Designing a minibinder against PqqD

A leucine stood in a loop just past one of the target's strands, and a tyrosine, a lysine and an asparagine of the binder gathered around it. The target was pyrroloquinoline quinone biosynthesis protein PqqD from Rathayibacter, and the binder had 90 residues. All structures and outcomes here were computed, and none was measured in an experiment.

Target sequence: MEYGASGLLTASSRAWRKAASIAVIEETSKVTLLELDHEESRPLVLTGSALAVWNEIDGVSSQEDIARHLAGAFNRGRAAILEDVSAFLVQLADAHIIVSAAEASVDAARRAS

Starting binder: NIINYKMKIIKYELEMPGDKKALEAIDKIIEDSGLPIKITDYIVEEESDDKPKMIAKIKIEFPESVDDIDAAEAAKKINKKMKEVIKEFE

Predicted starting complex, target first:
Amino acid sequence: MEYGASGLLTASSRAWRKAASIAVIEETSKVTLLELDHEESRPLVLTGSALAVWNEIDGVSSQEDIARHLAGAFNRGRAAILEDVSAFLVQLADAHIIVSAAEASVDAARRAS
Amino acid sequence: NIINYKMKIIKYELEMPGDKKALEAIDKIIEDSGLPIKITDYIVEEESDDKPKMIAKIKIEFPESVDDIDAAEAAKKINKKMKEVIKEFE
């Protein structure tokens, strides 16, 4: 993967934030999600490690931060965790469940104002 | 034990104009739905040169007997009505 001349874009787009228009049902060991703005969206149920990743998404943590936090909990090497986390985050982004921190301007504007 | 009504709780956020009339229109949808829907919090966005915006945090309660998928789909229908109504104030 080649980066452009602007390393700033890479740093600003590493963090993920939960999208606002997601219906969320939290239970003890699972979360049920439905993206609300796209008719084709289907409900998603997260348990286990997927739920753990979901709980780490806070708008400031990078993929590497999340992998580091979870490596101890899952007793696995950080590189292997990072690969799984990155793939999962891409799937969530494709489903409109998360957005990059740069694209979550509504939440960022609230904090910056 | 005691009085223990387990409710299925659904939460989402709605971006809307920071307009009192828009908020009243949302309250009307909530009332007409017959569902226990509450706006639990508002996050005000300050725009320097235009109409203020806010993010409303929505909570809907369903009986535990309602399937998670059905509850999520019902929330989606209500959110769609809310979005359609607030367009009149944008």

That leucine was the target's L36. The binder's first strand paired with the target backbone at A20 and V24, while its second helix lay across I25, T32, L34, L36 and P43. Each candidate was built on the current lead, the best design up to that point, and compared with it.

(1) For the Y12F variant, predicted binding stayed about the same. Position 12, on the binder's first strand, packed against the target's L36 with either ring, suggesting that the tyrosine hydroxyl added little. The starting design remained the lead.

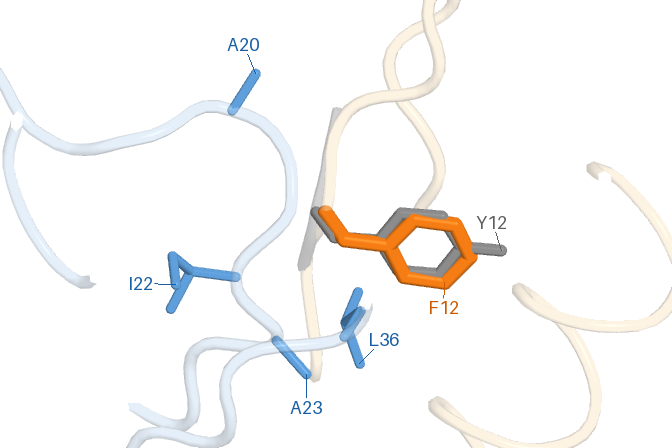
Y12F near the target's A20, I22, A23 and L36, with the old side chain gray, the new one orange and target residues blue. Only one of the repeated predictions is pictured each time, with dashes for its possible hydrogen bonds; a bond that most other predictions lack is treated as absent in the text.

(2) Binding after A71D was predicted to be far weaker. The alanine, on the second helix, had only grazed the target's I25, and with aspartate the complex could not be placed reliably. A charge may have been costly beside that hydrophobic side chain. The change was dropped.

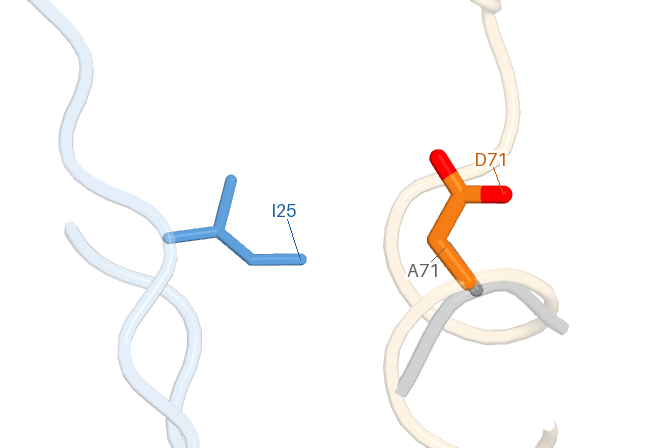
A71D beside the target's I25.

(3) When I55K and D68E were applied, the expected grip on the target hardly moved. Position 55, on the third strand, made no lasting contact either way. On the second helix, glutamate 68 gave up the packing on the target's I25 and the hydrogen bond to T32, but still touched T32 and formed the salt bridge with K30. Neither change was kept.

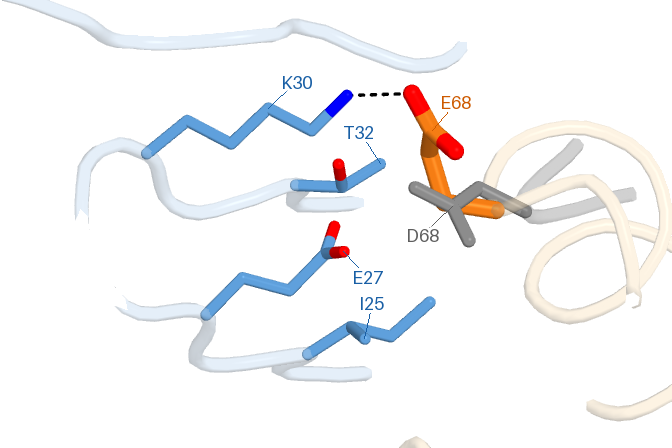
D68E among the target's I25, E27, K30 and T32.

(4) The computed verdict on K11V was reduced binding. This first-strand position held its backbone hydrogen bond to the target's V24, though the binder's E73 lost touch with L34. The contacts offered no clear explanation, and the lysine stayed.

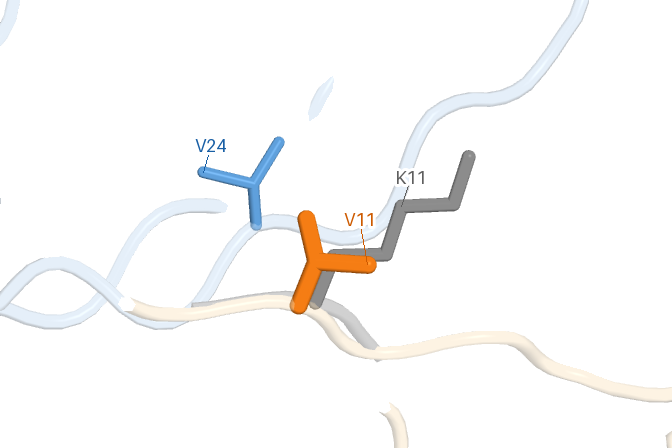
K11V opposite the target's V24.

(5) For the variant with Y12W and A75I, predicted binding deteriorated sharply. Y12 had rested on the target's L36, and A75, on the second helix, had brushed A23. With both enlarged, no dependable binding arrangement emerged. Crowding was plausible, but neither change could be blamed alone, and both were discarded.

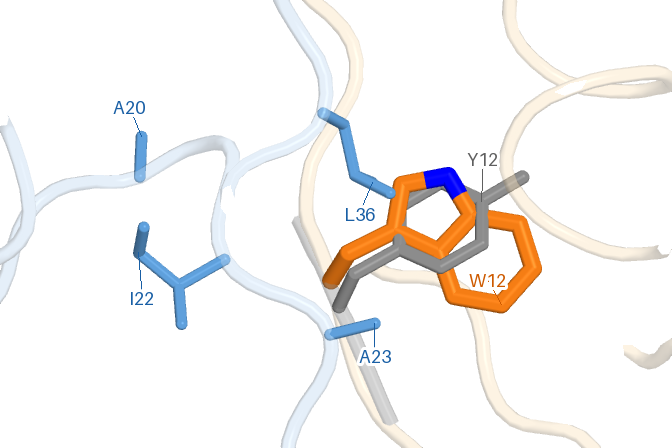
Y12W near the target's A20, I22, A23 and L36.

(6) Binding after N79H was modelled as stronger. Like the asparagine, the histidine packed from the second helix onto the target's L36, but it also hydrogen-bonded to D37, while the binder's K83 lost its salt bridge to that residue. A ring able to reach both loop residues probably helped. This became the current lead.

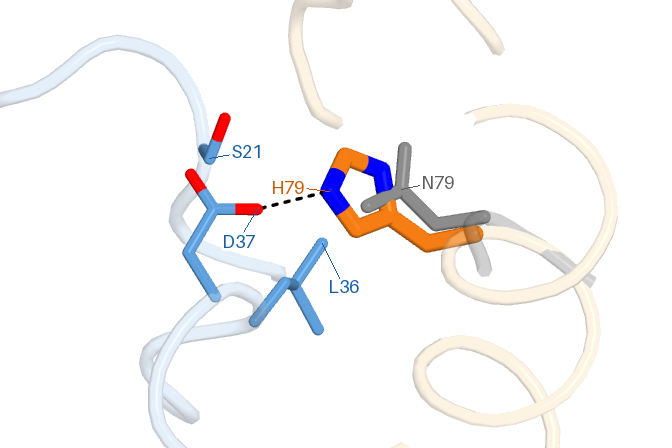
N79H with the target's S21, L36 and D37.

(7) When D68H was applied, the hold on the target was expected to weaken greatly. Histidine still touched the target's T32, but lost the hydrogen bond to it, the packing on I25 and the salt bridge with K30. The binder's K76 also let go of the E35 backbone. Since the glutamate in candidate 3 had preserved the salt bridge, losing the acid seemed the likeliest cause, despite relief from the like charge of E27. D68 was retained.

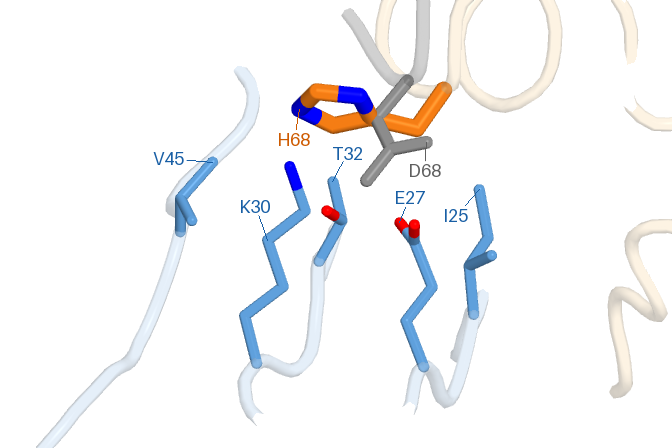
D68H among the target's I25, E27, K30, T32 and V45.

(8) The predicted verdict on K76S with K83R, both on the second helix, was reduced binding. K76 had laid its long chain over the target's L34 and L36 and hydrogen-bonded to the backbone of E35 and H38. Serine scarcely reached the leucines and made neither bond. Arginine 83 formed a salt bridge with D37, which apparently did not compensate. The pair was set aside.

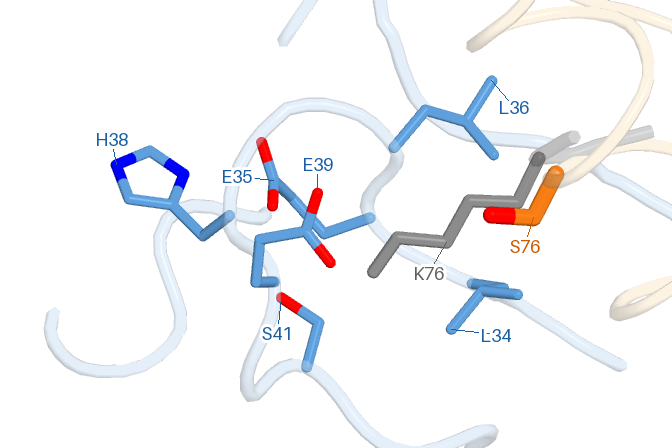
K76S facing the target's L34, E35, L36, H38, E39 and S41.

(9) For the A72V variant, predicted binding improved. From the second helix, alanine had packed only on the target's L34, whereas valine also reached A23, I25, T32 and P43. Its extra methyl groups seemed to fill a largely hydrophobic hollow. The binder's E13 gained a backbone hydrogen bond to S21 and its E73 met P43, though K11 lost its bond to V24. A72V joined N79H in the current lead.

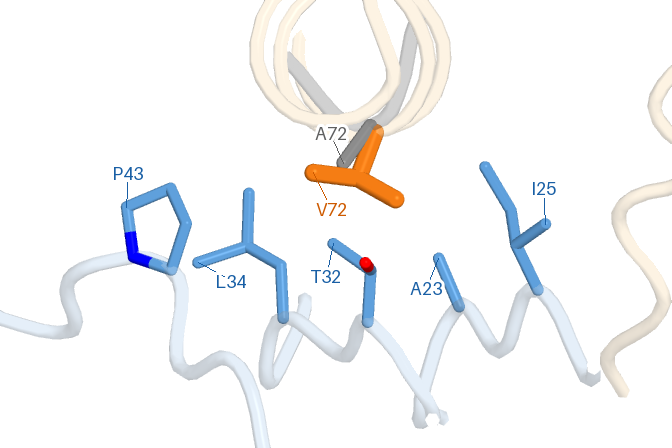
A72V surrounded by the target's A23, I25, T32, L34 and P43.

(10) Binding after Y12G and I69T was computed to be weaker. Threonine 69, on the second helix, still packed on the target's P43, but glycine 12 left L36 and only skimmed I22. The binder's E13 lost its bonds to A20 and S21, while contacts with V24, L34 and D37 returned elsewhere. The missing ring was the natural suspect, though the two changes were not separated. Neither went forward.

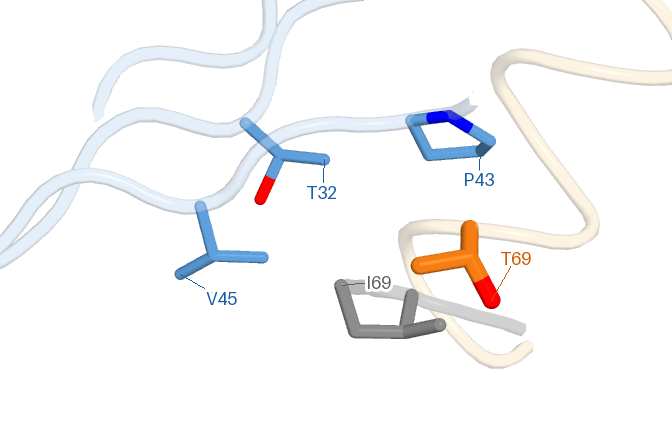
I69T near the target's T32, P43 and V45.

(11) When A75L was applied, the association was predicted to weaken. Leucine, like alanine, made only glancing contact with the target's A23 and L36, so the contacts did not explain the loss. Together with candidate 5, it suggested little room for bulk at this helix position. The alanine stayed.

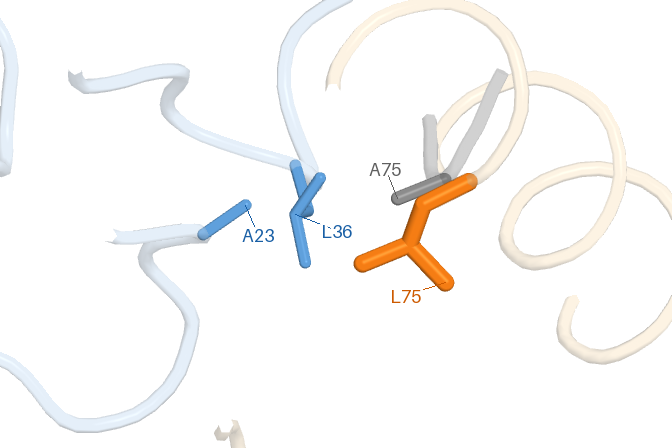
A75L near the target's A23 and L36, with the old binder laid onto the new pose.

(12) The modelled verdict on I10M with I69H was essentially unchanged binding. Methionine, on the first strand, covered the target's A23 and I25 as isoleucine had, and histidine 69 still rested on P43. The backbone bond to V24 returned, while the bond to S21 and the contact of the binder's V72 with T32 went. Both positions appeared to accept another sizeable side chain, and the lead stood.

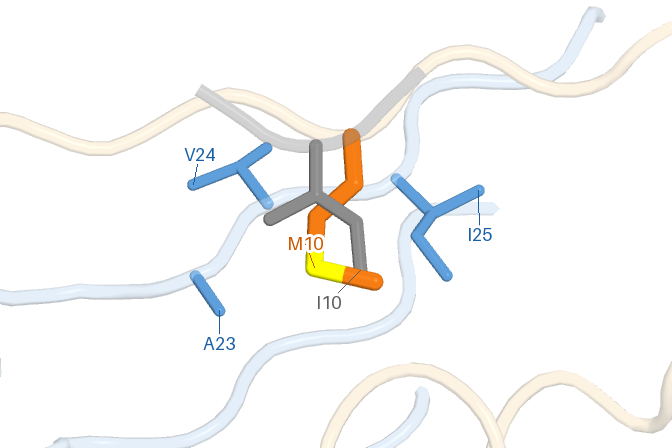
I10M against the target's A23, V24 and I25.

(13) For the H79W variant, predicted binding held roughly level. Tryptophan packed on the target's L36 and D37 without the histidine's hydrogen bond. That particular bond therefore seemed replaceable, provided a ring still reached both residues. H79 was kept.

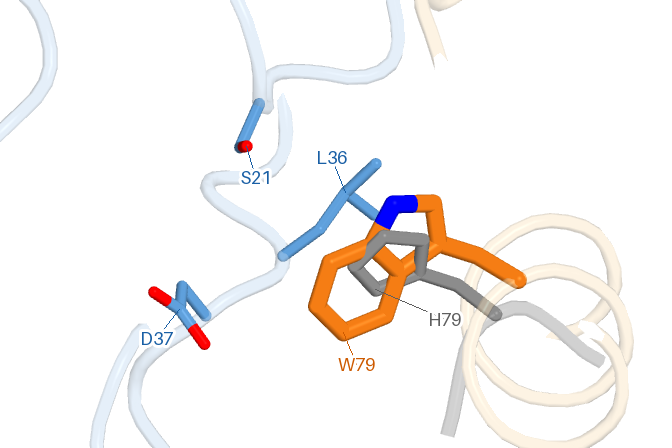
H79W with the target's S21, L36 and D37.

(14) Binding after E13G and I29V was predicted to be stronger. Glycine, on the first strand, no longer packed on the target's A20 but kept the backbone hydrogen bonds to A20 and S21. Along that strand, K8 regained its packing on I25 and K11 its bond to V24. Position 29, on the first helix, had no regular target contact before or after. The strand may have settled more comfortably, but credit could not be divided. Both changes entered the current lead.

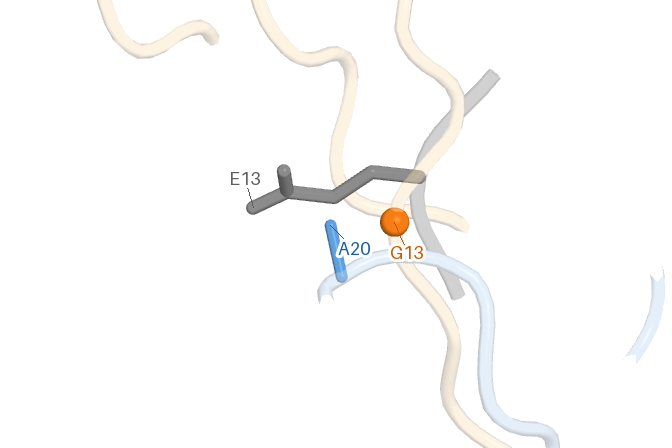
E13G beside the target's A20.

(15) When D68E was applied by itself, binding was expected to remain much as it was. Glutamate kept the salt bridge with the target's K30 and the packing on I25 and T32, and now also touched the like-charged E27. The binder's K8 slipped off I25. Either acid seemed to serve, and aspartate stayed.

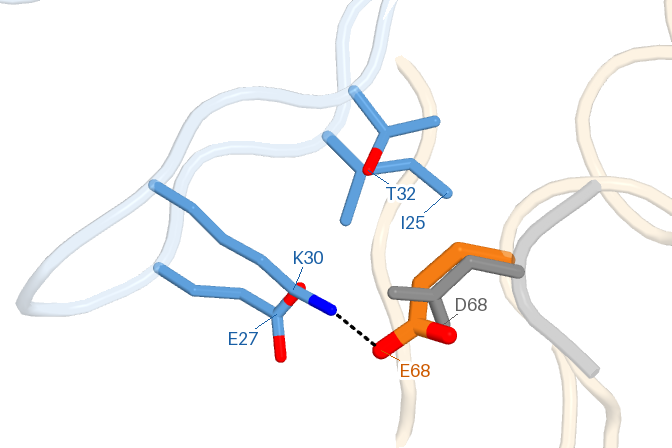
D68E with the target's I25, E27, K30 and T32.

(16) The computed verdict on K83R alone was little change in binding. Arginine, like lysine, hardly touched the target's D37, although the binder's I55 came to rest on A20. The change was not adopted. Its neutrality here, on a later lead, pointed to K76S as the source of the loss in candidate 8.

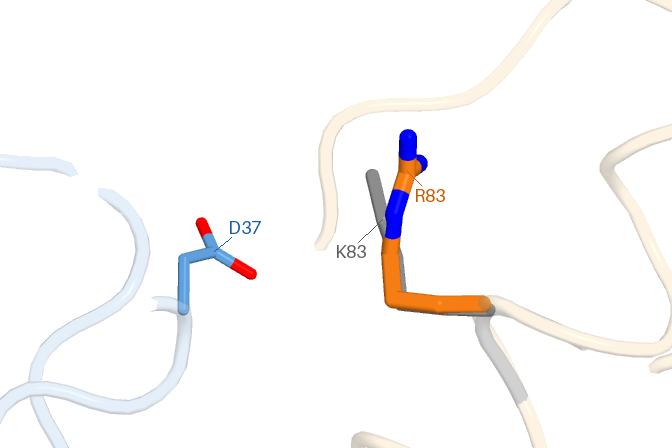
K83R near the target's D37.

(17) For the I9E variant, predicted binding persisted about unchanged. Both side chains at this first-strand position lay at the fringe of the target's V24 and I25, which probably explained why a charge was tolerated. The lead stayed as it was.

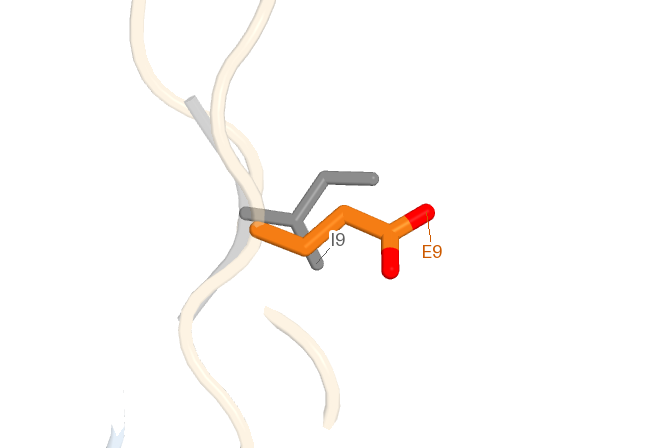
I9E, with no target residue close enough to be drawn.

(18) Binding after G13Y was modelled as weaker. Tyrosine kept the backbone bonds to the target's A20 and S21 and added packing on A20 and R110. However, the binder's K8 lost I25 and K11 lost its bond to V24, the same contacts that had been missing just before glutamate gave way to glycine. A large side chain here may have disturbed the rest of the strand. Glycine was retained.

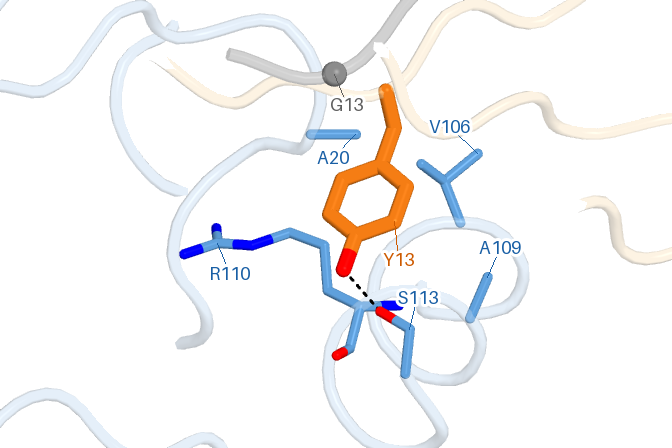
G13Y near the target's A20, V106, A109, R110 and S113.

(19) When K11T was applied, the hold on the target was expected to stay about the same. Threonine preserved the backbone hydrogen bond to the target's V24, and the binder's I55 picked up contact with A20. Threonine is branched and uncharged, like the valine of candidate 4, so polarity may have mattered, though the two were tried on different leads. The change was not kept.

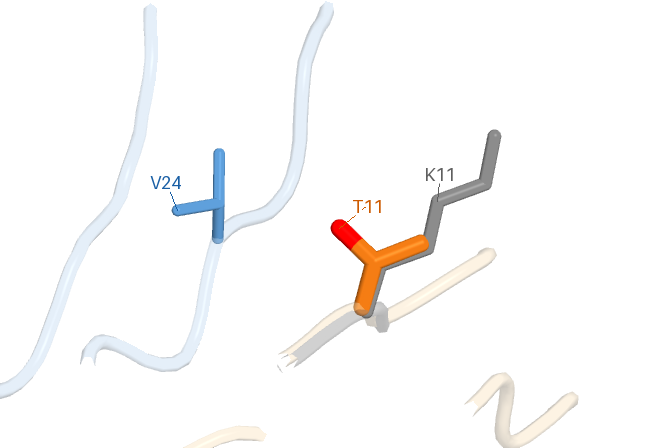
K11T opposite the target's V24.

The best design overall was candidate 14, carrying E13G, I29V, N79H and A72V. It was predicted to bind far better than the starting design, with a confidently modelled interface.

Final binder: NIINYKMKIIKYGLEMPGDKKALEAIDKVIEDSGLPIKITDYIVEEESDDKPKMIAKIKIEFPESVDDIDAVEAAKKIHKKMKEVIKEFE

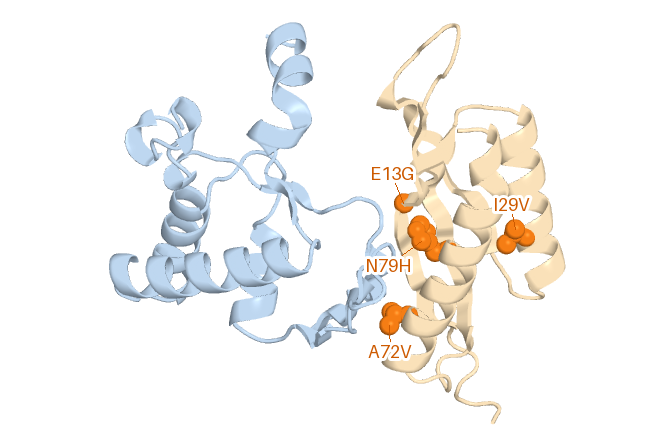
The whole final complex, with the target pale blue, the binder pale orange and the side chains that differ from the start as orange spheres.

What the predictions favored against this target was a paired strand beside a closely fitting helix. On the binder's strand, backbone hydrogen bonds from positions 11 and 13 ran to the target's V24, A20 and S21, with lysine or threonine suiting 11 and glycine preferred to tyrosine at 13. A hydrophobic side chain at 10 covered A23 and I25, and tyrosine or phenylalanine at 12 covered L36.

On the helix, the predictions favored valine at 72 for the hollow between the target's A23, I25, T32, L34 and P43, and an acid at 68 facing K30. They also favored a long lysine at 76, lying over L34 and L36 and bonding to the loop backbone, and histidine or tryptophan at 79 against L36 and D37. Position 69 packed on P43, and K80 paired with E39. They argued against aspartate at 71, bulk at 75, valine at 11 and histidine at 68 and, less certainly because those changes came in pairs, against shortening 76 or replacing the ring at 12 with glycine or tryptophan.